Replacements in a minibinder against a Gordonia AbiEi antitoxin domain

The target was the AbiEi antitoxin C-terminal domain-containing protein from Gordonia.

Target sequence: MTSTVRPPRRSSPLWARWIDTAELRARQWGFITSGQCGRLGLDLTQQKRLRLRGMLKAVAYGVMRELDRTDDEGVLADARLGWVNAGKDLFPEERLAAGWPDYVVTATTALAIHGLAEPAGELPQLAHTRARWPRYQLSTADVITVEVPVTWDEVSLLDGLPVATPATAIATLVSTEPPLVDDLASYLDTVAAAATERPDLRKIVQAIAKCNASP

Starting binder sequence: MRRLIGIHKNYDFDEDGDVVSSLTIRIYRNDDGTRTYEYRRSNASSSNSRYRLLARLLRELRS

Here is the predicted structure of the unmutated complex.
Amino acid sequence: MTSTVRPPRRSSPLWARWIDTAELRARQWGFITSGQCGRLGLDLTQQKRLRLRGMLKAVAYGVMRELDRTDDEGVLADARLGWVNAGKDLFPEERLAAGWPDYVVTATTALAIHGLAEPAGELPQLAHTRARWPRYQLSTADVITVEVPVTWDEVSLLDGLPVATPATAIATLVSTEPPLVDDLASYLDTVAAAATERPDLRKIVQAIAKCNASP
Amino acid sequence: MRRLIGIHKNYDFDEDGDVVSSLTIRIYRNDDGTRTYEYRRSNASSSNSRYRLLARLLRELRS
């Protein structure tokens, strides 16, 4: 069974709201949150109508995406969803212009995006750099967050997605309790082996080797 | 069977900025669609010192 998109008439208020959100949806890989919709004048009834017309699908609580996106899959799609979800009603330009990041993809999710290892489990792993009160965290599902003070100089922007550098991703991984992987030593051996073939990661390989040699 | 749908880790710091303890919040979705929240507090003093050193070395690479 295939989904059918049934656009509203071009003269309708619903079409106007769809067009008003087009640049945001493009900047966010087809994602949009209910809070962002509200800020742009697309109310809950209109959001439901866009879903019924096959223009958006619910992908997490309060998060929708355009159907039939082909520009990502796997760990990258999960990370993008997690980052958009964590931002709530903030626009990407607001989040990226801040003095330090609100959330950064890190740990095994970042290492997988960098091609250095497999992700641990299904949930994307994000560093959050600002204290959040527990009620706000309880409303954010389908992610793992770890309080880590990450600055912009520890971040690579990958098509607008803040991803921790390999060094910072490994630092997050090894300092997190409880562990994010079942066998941290074995996971690090995999990362080091992959990093050995990358001259830009030589200092990371050296740091891991120094750690293994320490009493 | 419930499904783990979120994990949030927060820290308490001492005057020097070192982690003293952590609060882990796990969010589960139950079979009936409701959520269960588990809270666990742990002391950070049992951390592996080898990995603490590695984390420090890696963070210094950017400075």
């Amino acid at each position: 069974m295939t989904s059918t998109v049934r656009p509203p008439r071009r003269s309708s208020p619903l079409w106007a709201r769809w067009i008003d959100t087009a640049e945001l949806r493009a900047r966010q890989w087809g994602f949009i949150t209910s809070g962002q919709c509200g800020r742009l004048g697309l109310d809950l009834t209109q959001q439901k109508r866009l879903r019924l017309r096959g223009m958006l699908k619910a992908v997490a609580y309060g998060v929708m995406r355009e159907l039939d996106r082909t520009d990502d899959e796997g760990v990258l799609a999960d990370a993008r969803l997690g980052w958009v979800n964590a931002g709530k009603d903030l626009f990407p330009e607001e989040r990226l212009a801040a003095g330090w990041p609100d959330y950064v993809v890190t740990a095994t999710t970042a290492l997988a995006i960098h091609g250095l290892a497999e992700p641990a489990g299904e949930l994307p792993q994000l560093a959050h750099t600002r204290a959040r009160w527990p009620r706000y965290q309880l409303s954010t599902a389908d992610v793992i967050t770890v309080e880590v003070p990450v600055t912009w100089d520890e971040v690579s922007l990958l098509d607008g997605l803040p991803v921790a550098t390999p060094a910072t991703a490994i630092a997050t991984l090894v300092s997190t309790e409880p562990p994010l992987v079942d066998d941290l030593a074995s996971y690090l051996d995999t990362v080091a082996a992959a990093a050995t073939e990358r001259p830009d990661l030589r200092k990371i390989v050296q740091a891991i080797a120094k750690c293994n040699a320490s009493p | 069977m419930r499904r783990l749908i979120g994990i949030h880790k927060n820290y308490d710091f001492d005057e020097d900025g070192d982690v003293v303890s952590s609060l882990t919040i796990r969010i589960y979705r139950n079979d009936d669609g409701t959520r269960t929240y588990e809270y666990r507090r742990s002391n950070a003093s049992s951390s592996n010192s080898r990995y603490r050193l590695l984390a420090r070395l890696l963070r210094e690479l950017r400075s």

All structures and binding effects described here were predicted from computer models of the interface, and none was measured.

The first variant combined F13I, Y37R and S47N in the binder. Phe13 had grazed target Glu147, Tyr37 had grazed target Leu138, and helical Ser47 had no lasting contact. It was a much poorer predicted binder than the starting sequence, which remained the parent sequence. The complex could not be modelled reliably, and the sparse original contacts did not explain why.

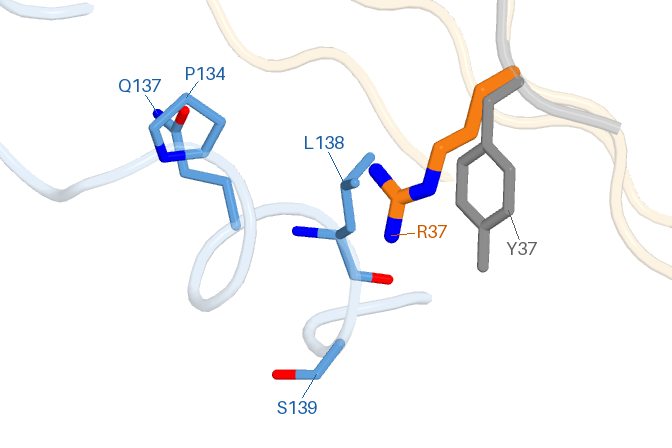
Y37R overlaid on the earlier pose near target Pro134, Gln137, Leu138 and Ser139, with the old side chain gray, the new one orange and target residues blue. Only one of the repeated predictions is pictured each time, with dashes for its possible hydrogen bonds; the text follows the consensus of the predictions, so the two can differ.

L58Y changed a binder helix residue that lay against target Ala167, Ile170, Ala171 and Ile204. The result was a much poorer predicted binder, with no dependable pose. This nonpolar patch probably lacked room for a tyrosine ring and a partner for its hydroxyl.

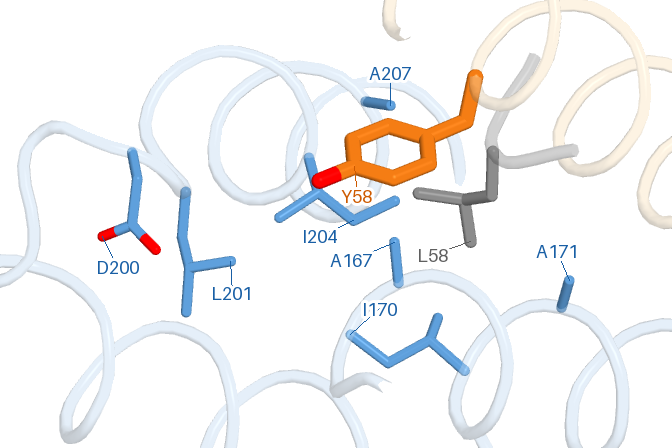
L58Y with target Ala167, Ile170, Ala171 and Ile204.

I7H, R26V and Y37M came together. Ile7, in the binder's first strand, had hydrogen-bonded backbone to backbone with target Val143 and Thr145 and rested on Ile144. Arg26 and Tyr37 had only brushed target Pro178 and Leu138, respectively. This variant was a far poorer predicted binder and could not be placed with confidence. A polar ring beside target Ile144 was one possible cause among the three replacements.

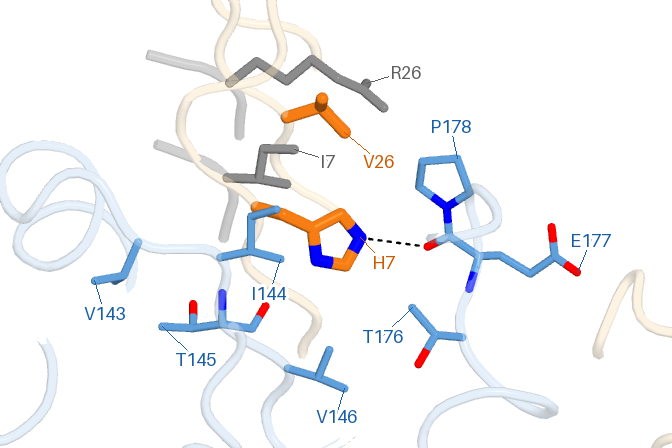
I7H and R26V with target Val143, Ile144, Thr145 and Pro178.

The next variant carried I7M, Y11N and R29E. Binder Ile7 had sat on target Ile144, Tyr11 had leaned on target Val146 and Glu147 with a backbone hydrogen bond to the latter, and Arg29 had no persistent contact. A better predicted binder emerged and became the parent sequence. Met7 kept the strand pairing and packing, while Glu29 stayed clear of the target. Asn11 gave up the ring's packing but added a hydrogen bond to the target Glu147 backbone, and binder Phe13 settled on target Pro149. A better secured strand end may have helped, although no replacement was isolated.

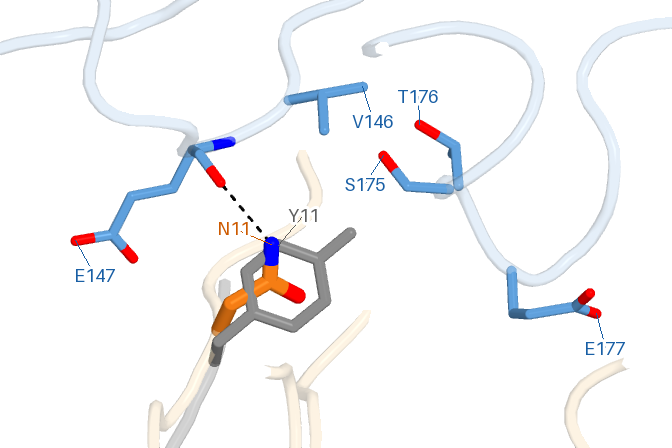
Y11N with target Val146 and Glu147.

L4K, L54I and A55I followed. Binder Leu4 had skimmed target Leu123. In the binder helix, Leu54 had nestled against target Ala207, Ile208 and Cys211, and Ala55 had lightly touched target Ala171, Val174 and Ser175. The combination made a much poorer predicted binder with no reliable pose. Adjacent isoleucines, which branch close to the backbone, may have crowded the helix face, though the new lysine could also have contributed.

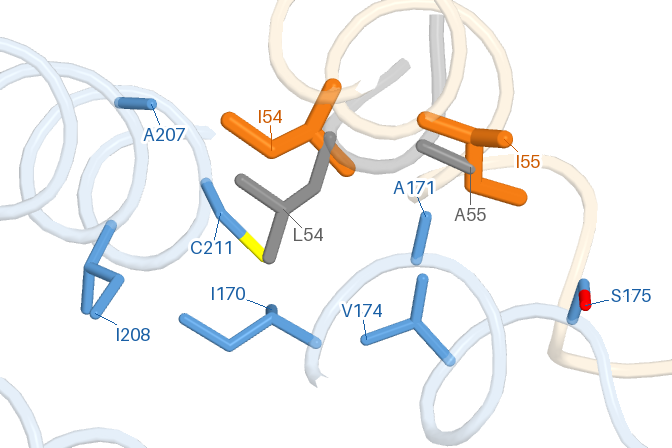
L54I and A55I with target Ala171, Val174, Ser175, Ala207, Ile208 and Cys211.

K9I altered the binder's first strand. Lys9 had paired with the backbone of target Thr145 and Glu147, touched Val146 and Glu177, and hydrogen-bonded to the Glu177 backbone. The variant was a better predicted binder and became the parent sequence. Ile9 preserved the pairing and packed against target Val146 and Pro178, while binder His8 and Asn10 gained hydrogen bonds to target Gln137. A compact, strand-favoring hydrocarbon probably suited these nonpolar neighbors better than a flexible, charged chain.

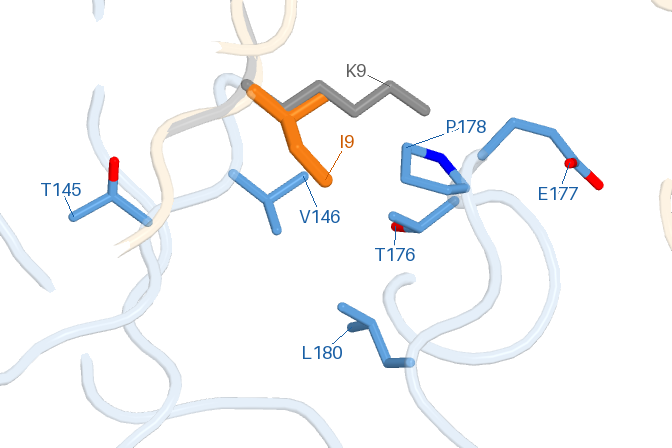
K9I with target Thr145, Val146, Glu177 and Pro178.

N43R and N48Q replaced asparagines in the binder's third strand and helix, neither in regular contact with the target. This was about as good a predicted binder as the parent sequence, which was retained. Neither new side chain found a stable partner.

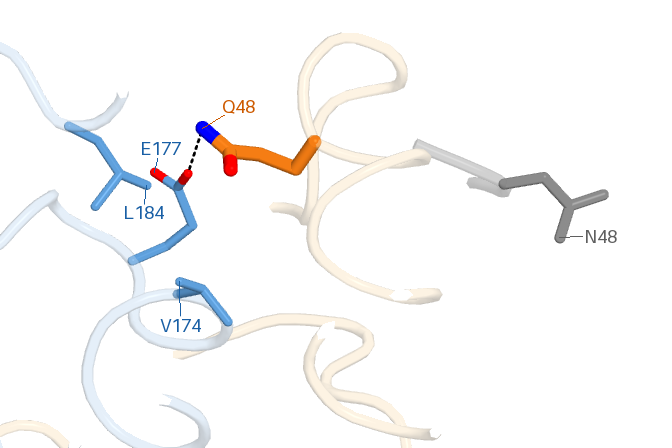
N48Q near target Val174, Glu177 and Leu184, with the old binder overlaid on the new pose.

N10F, S21P and S42R were made together. Binder Asn10 had hydrogen-bonded to target Gln137, while the serines had no steady contacts. They yielded a poorer predicted binder. Phe10 lay on target Leu138 and Glu147, Pro21 grazed target Glu177, and Arg42 hydrogen-bonded to that glutamate's backbone. Binder positions 8 and 10 both let go of target Gln137, which may have outweighed the additions, and proline may have disturbed the second strand.

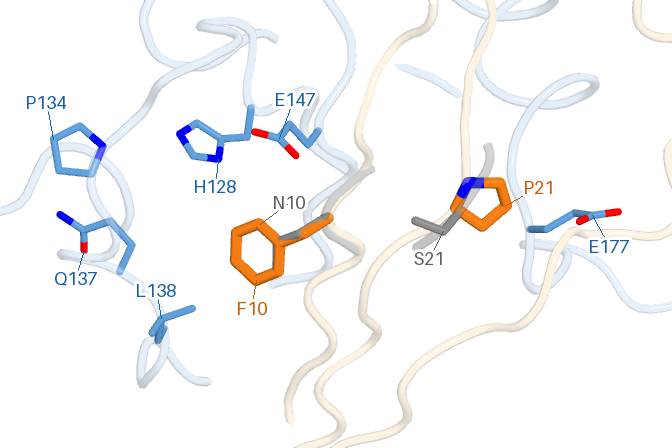
N10F and S21P with target Gln137, Leu138, Glu147 and Glu177.

In the variant with R26T, Y37M and A55N, the old binder residues had respectively brushed target Pro178, rested on Leu138 and packed against Ala171. It proved a poorer predicted binder. Thr26 lost contact, Met37 shifted to target Ser139, and Asn55 only skimmed the target helix. Despite gains elsewhere, the hydrogen bonds to target Gln137 disappeared. That loss, or a polar amide on the helix face, could have accounted for the decline.

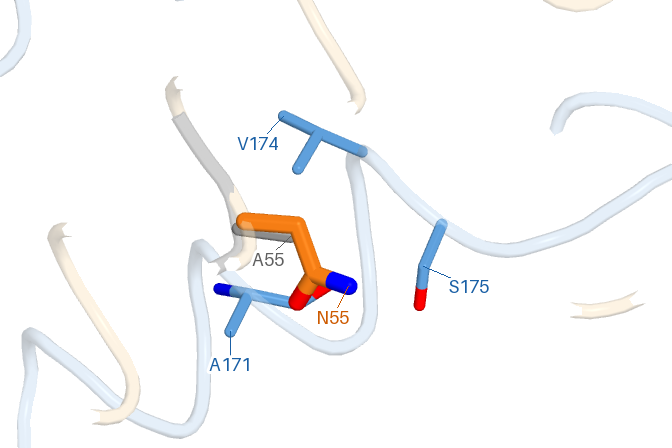
A55N with target Ala171, Val174 and Ser175.

N48Q was then tried alone, at a binder position where asparagine had no lasting contact. It gave a comparable predicted binder and was not adopted. Gln48 stayed unengaged, and a new contact between binder Leu57 and target Ala207 brought no evident benefit.

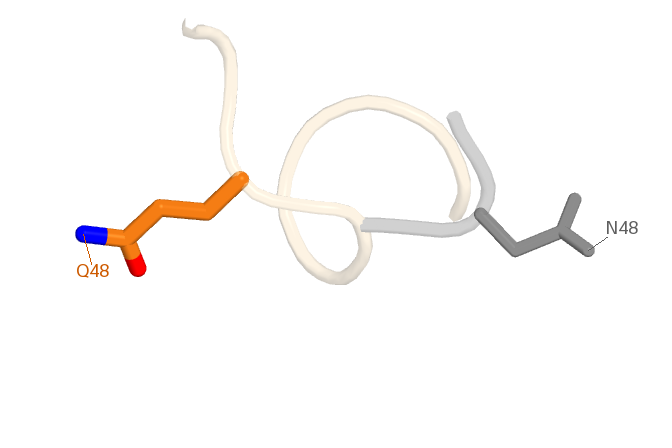
N48Q with the old binder overlaid on the new pose and no target residue near enough to draw.

Another variant paired N48Q with S49R, at neighboring binder helix positions that had not engaged the target. This one was a better predicted binder and took over as the parent sequence. Gln48 hydrogen-bonded to the backbone of target Ser175 and lay along Ser175, Thr176 and Glu177. Binder Ser45 bonded to target Glu177 and Met7 reached target Pro178, although binder Arg50 and Ala55 lost packing. Arg49 itself made no steady contact. Since N48Q alone had been neutral, arginine may have acted indirectly, perhaps by stabilizing the start of the helix.

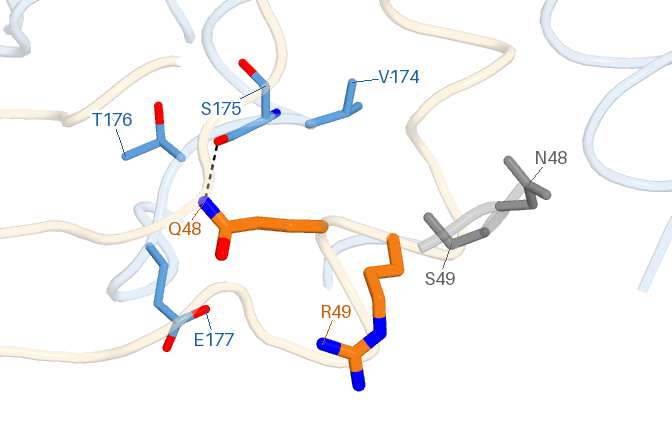
N48Q and S49R with target Ser175, Thr176 and Glu177, the old binder overlaid on the new pose.

M7H, R41K and S63L came next. Binder Met7 had packed against target Ile144 and Pro178, Arg41 had no stable contact, and terminal Ser63 had grazed target Thr165, Pro166, Ala167 and Ile204. The outcome was a much poorer predicted binder. His7 kept the strand pairing but lost target Pro178, and Lys41 remained free. Leu63 made backbone hydrogen bonds to target Thr165 and Ala167 and touched Ile204, but these gains apparently could not offset the losses, which included packing by binder Ser45, Gln48 and Leu54.

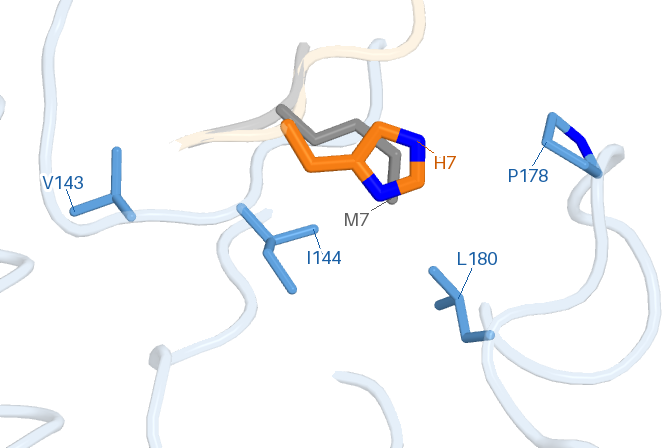
M7H with target Val143, Ile144, Pro178 and Leu180.

G6L added a side chain to the binder's first strand, where glycine had passed close to target Leu123, Asp142 and Val143. It produced a far poorer predicted binder. Leu6 pressed on target Gln137, binder Ile5 lost its hold on target Ala141 and Asp142, and binder His8 lost its bond to the target Gln137 backbone. The bulk probably pried the strand away, despite a new salt bridge from binder Arg3 to target Asp142.

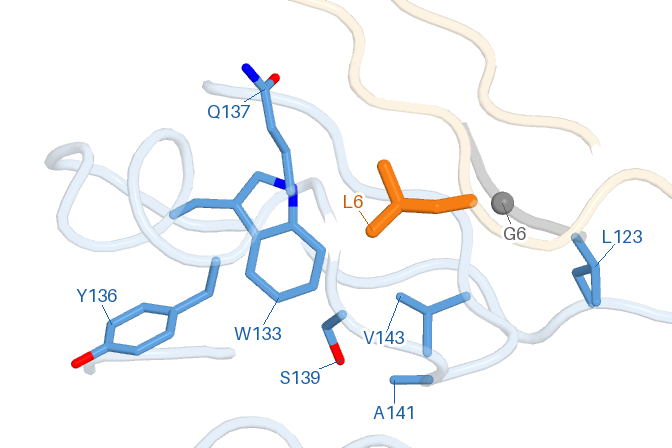
G6L with target Leu123, Gln137, Ala141 and Val143.

M7I and H8I changed adjacent binder strand residues. Met7 had touched target Ile144 and Pro178, while His8 had packed against and hydrogen-bonded to target Gln137, Thr140 and Thr145. The pair gave a much poorer predicted binder. Ile7 no longer reached target Pro178, and Ile8 touched only target Leu138. Binder Asn10 and Asn11 also lost hydrogen bonds. Removing histidine's polar network was a likely cause, though it was not tested separately.

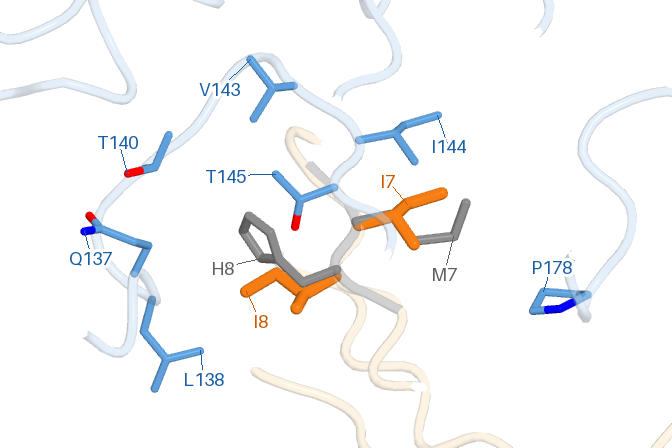
M7I and H8I with target Gln137, Leu138, Thr140, Ile144, Thr145 and Pro178.

M7I was also combined with I9Y and R26L. Binder Met7 and Ile9 had packed against target Ile144 and Val146, respectively, and shared Pro178, which Arg26 had brushed. This variant was a far poorer predicted binder. Tyr9 spread across target Ile144, Val146, Thr176, Glu177, Pro178 and Leu180, bonding to the Pro178 backbone. However, Ile7 and Leu26 lost target Pro178, and the bonds to target Gln137 vanished. The large ring may have shifted the strand, but its effect was not isolated.

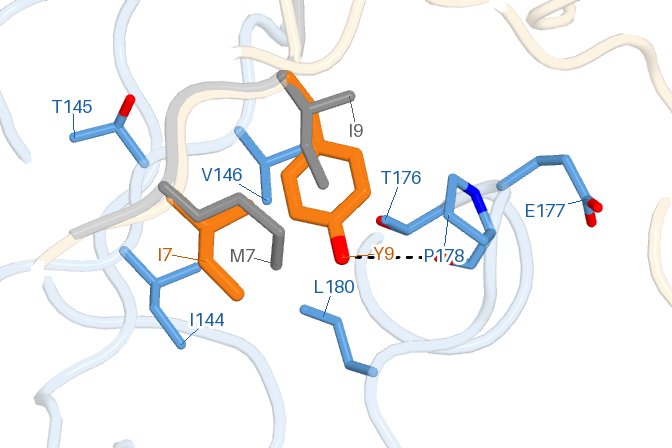
I9Y and M7I with target Ile144, Val146, Pro178 and Leu180.

M7H was tested by itself, removing the methionine that lay on target Ile144 and Pro178. A much poorer predicted binder resulted. His7 retained the backbone pairing and target Ile144, but both it and binder Ile9 lost target Pro178. The polar ring probably fitted this nonpolar site badly, which could explain much of the decline in the earlier His7 variants.

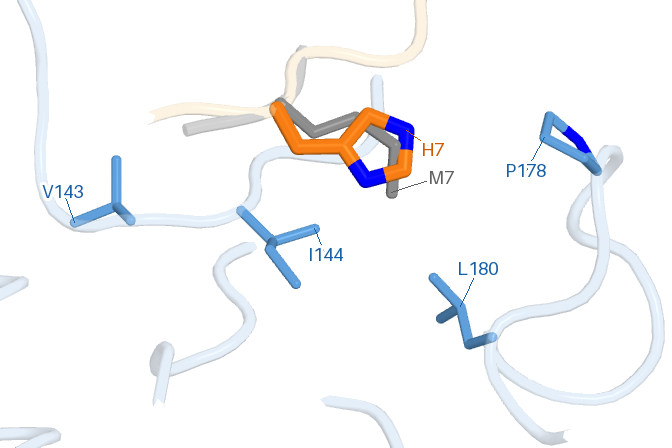
M7H with target Ile144, Pro178 and Leu180.

Y37P replaced the tyrosine in the binder's third strand that rested on target Leu138. The variant was a poorer predicted binder. Pro37 still touched target Leu138, but binder Met7 and His8 lost packing on target Pro178 and Thr145, respectively. Proline lacks a backbone hydrogen-bond donor and may have distorted the sheet.

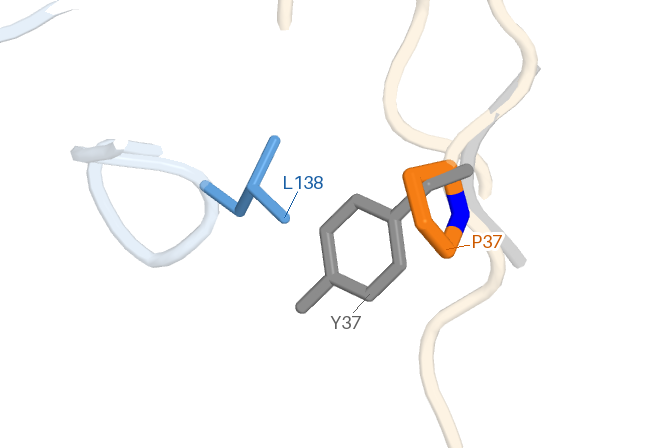
Y37P with target Leu138.

The best design overall carried I7M, K9I, Y11N, R29E, N48Q and S49R. It was a far better predicted binder than the starting sequence, with a confidently modelled interface.

Final binder sequence: MRRLIGMHINNDFDEDGDVVSSLTIRIYENDDGTRTYEYRRSNASSSQRRYRLLARLLRELRS

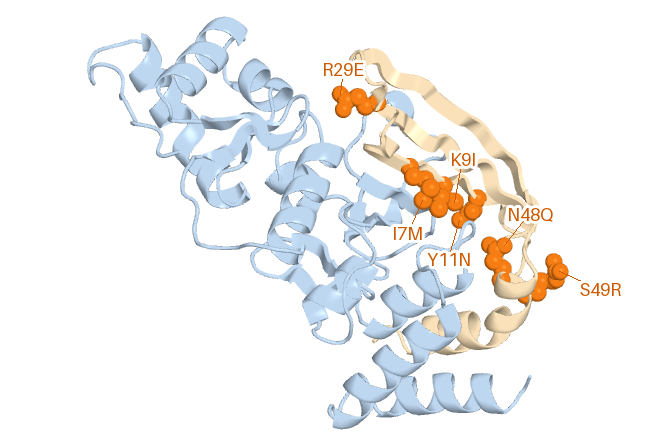
The final complex, with the target pale blue, the binder pale orange and side chains that differ from the start as orange spheres.

Overall, the predictions favored a binder strand paired with target residues 142 to 147. That strand did best with glycine at position 6, methionine and isoleucine at 7 and 9 against target Ile144, Val146 and Pro178, and hydrogen-bonding His8, Asn10 and Asn11 toward target Gln137, Thr140, Thr145 and Glu147. Binder Ile25, Ile27 and Tyr37 covered target Leu138.

On the binder helix, the favored design used hydrophobic Tyr51, Leu54, Leu58 and Leu61 against the target surface around Ile170, Val174, Ile204 and Ile208, and kept position 55 small. Gln48, accompanied by Arg49, reached target Ser175 to Glu177, and Arg62 formed a salt bridge with target Glu154. The predictions disfavored leucine at binder position 6, histidine at 7, proline at 37 and tyrosine at 58, and added contacts did not pay off in variants that loosened the hold on target Gln137.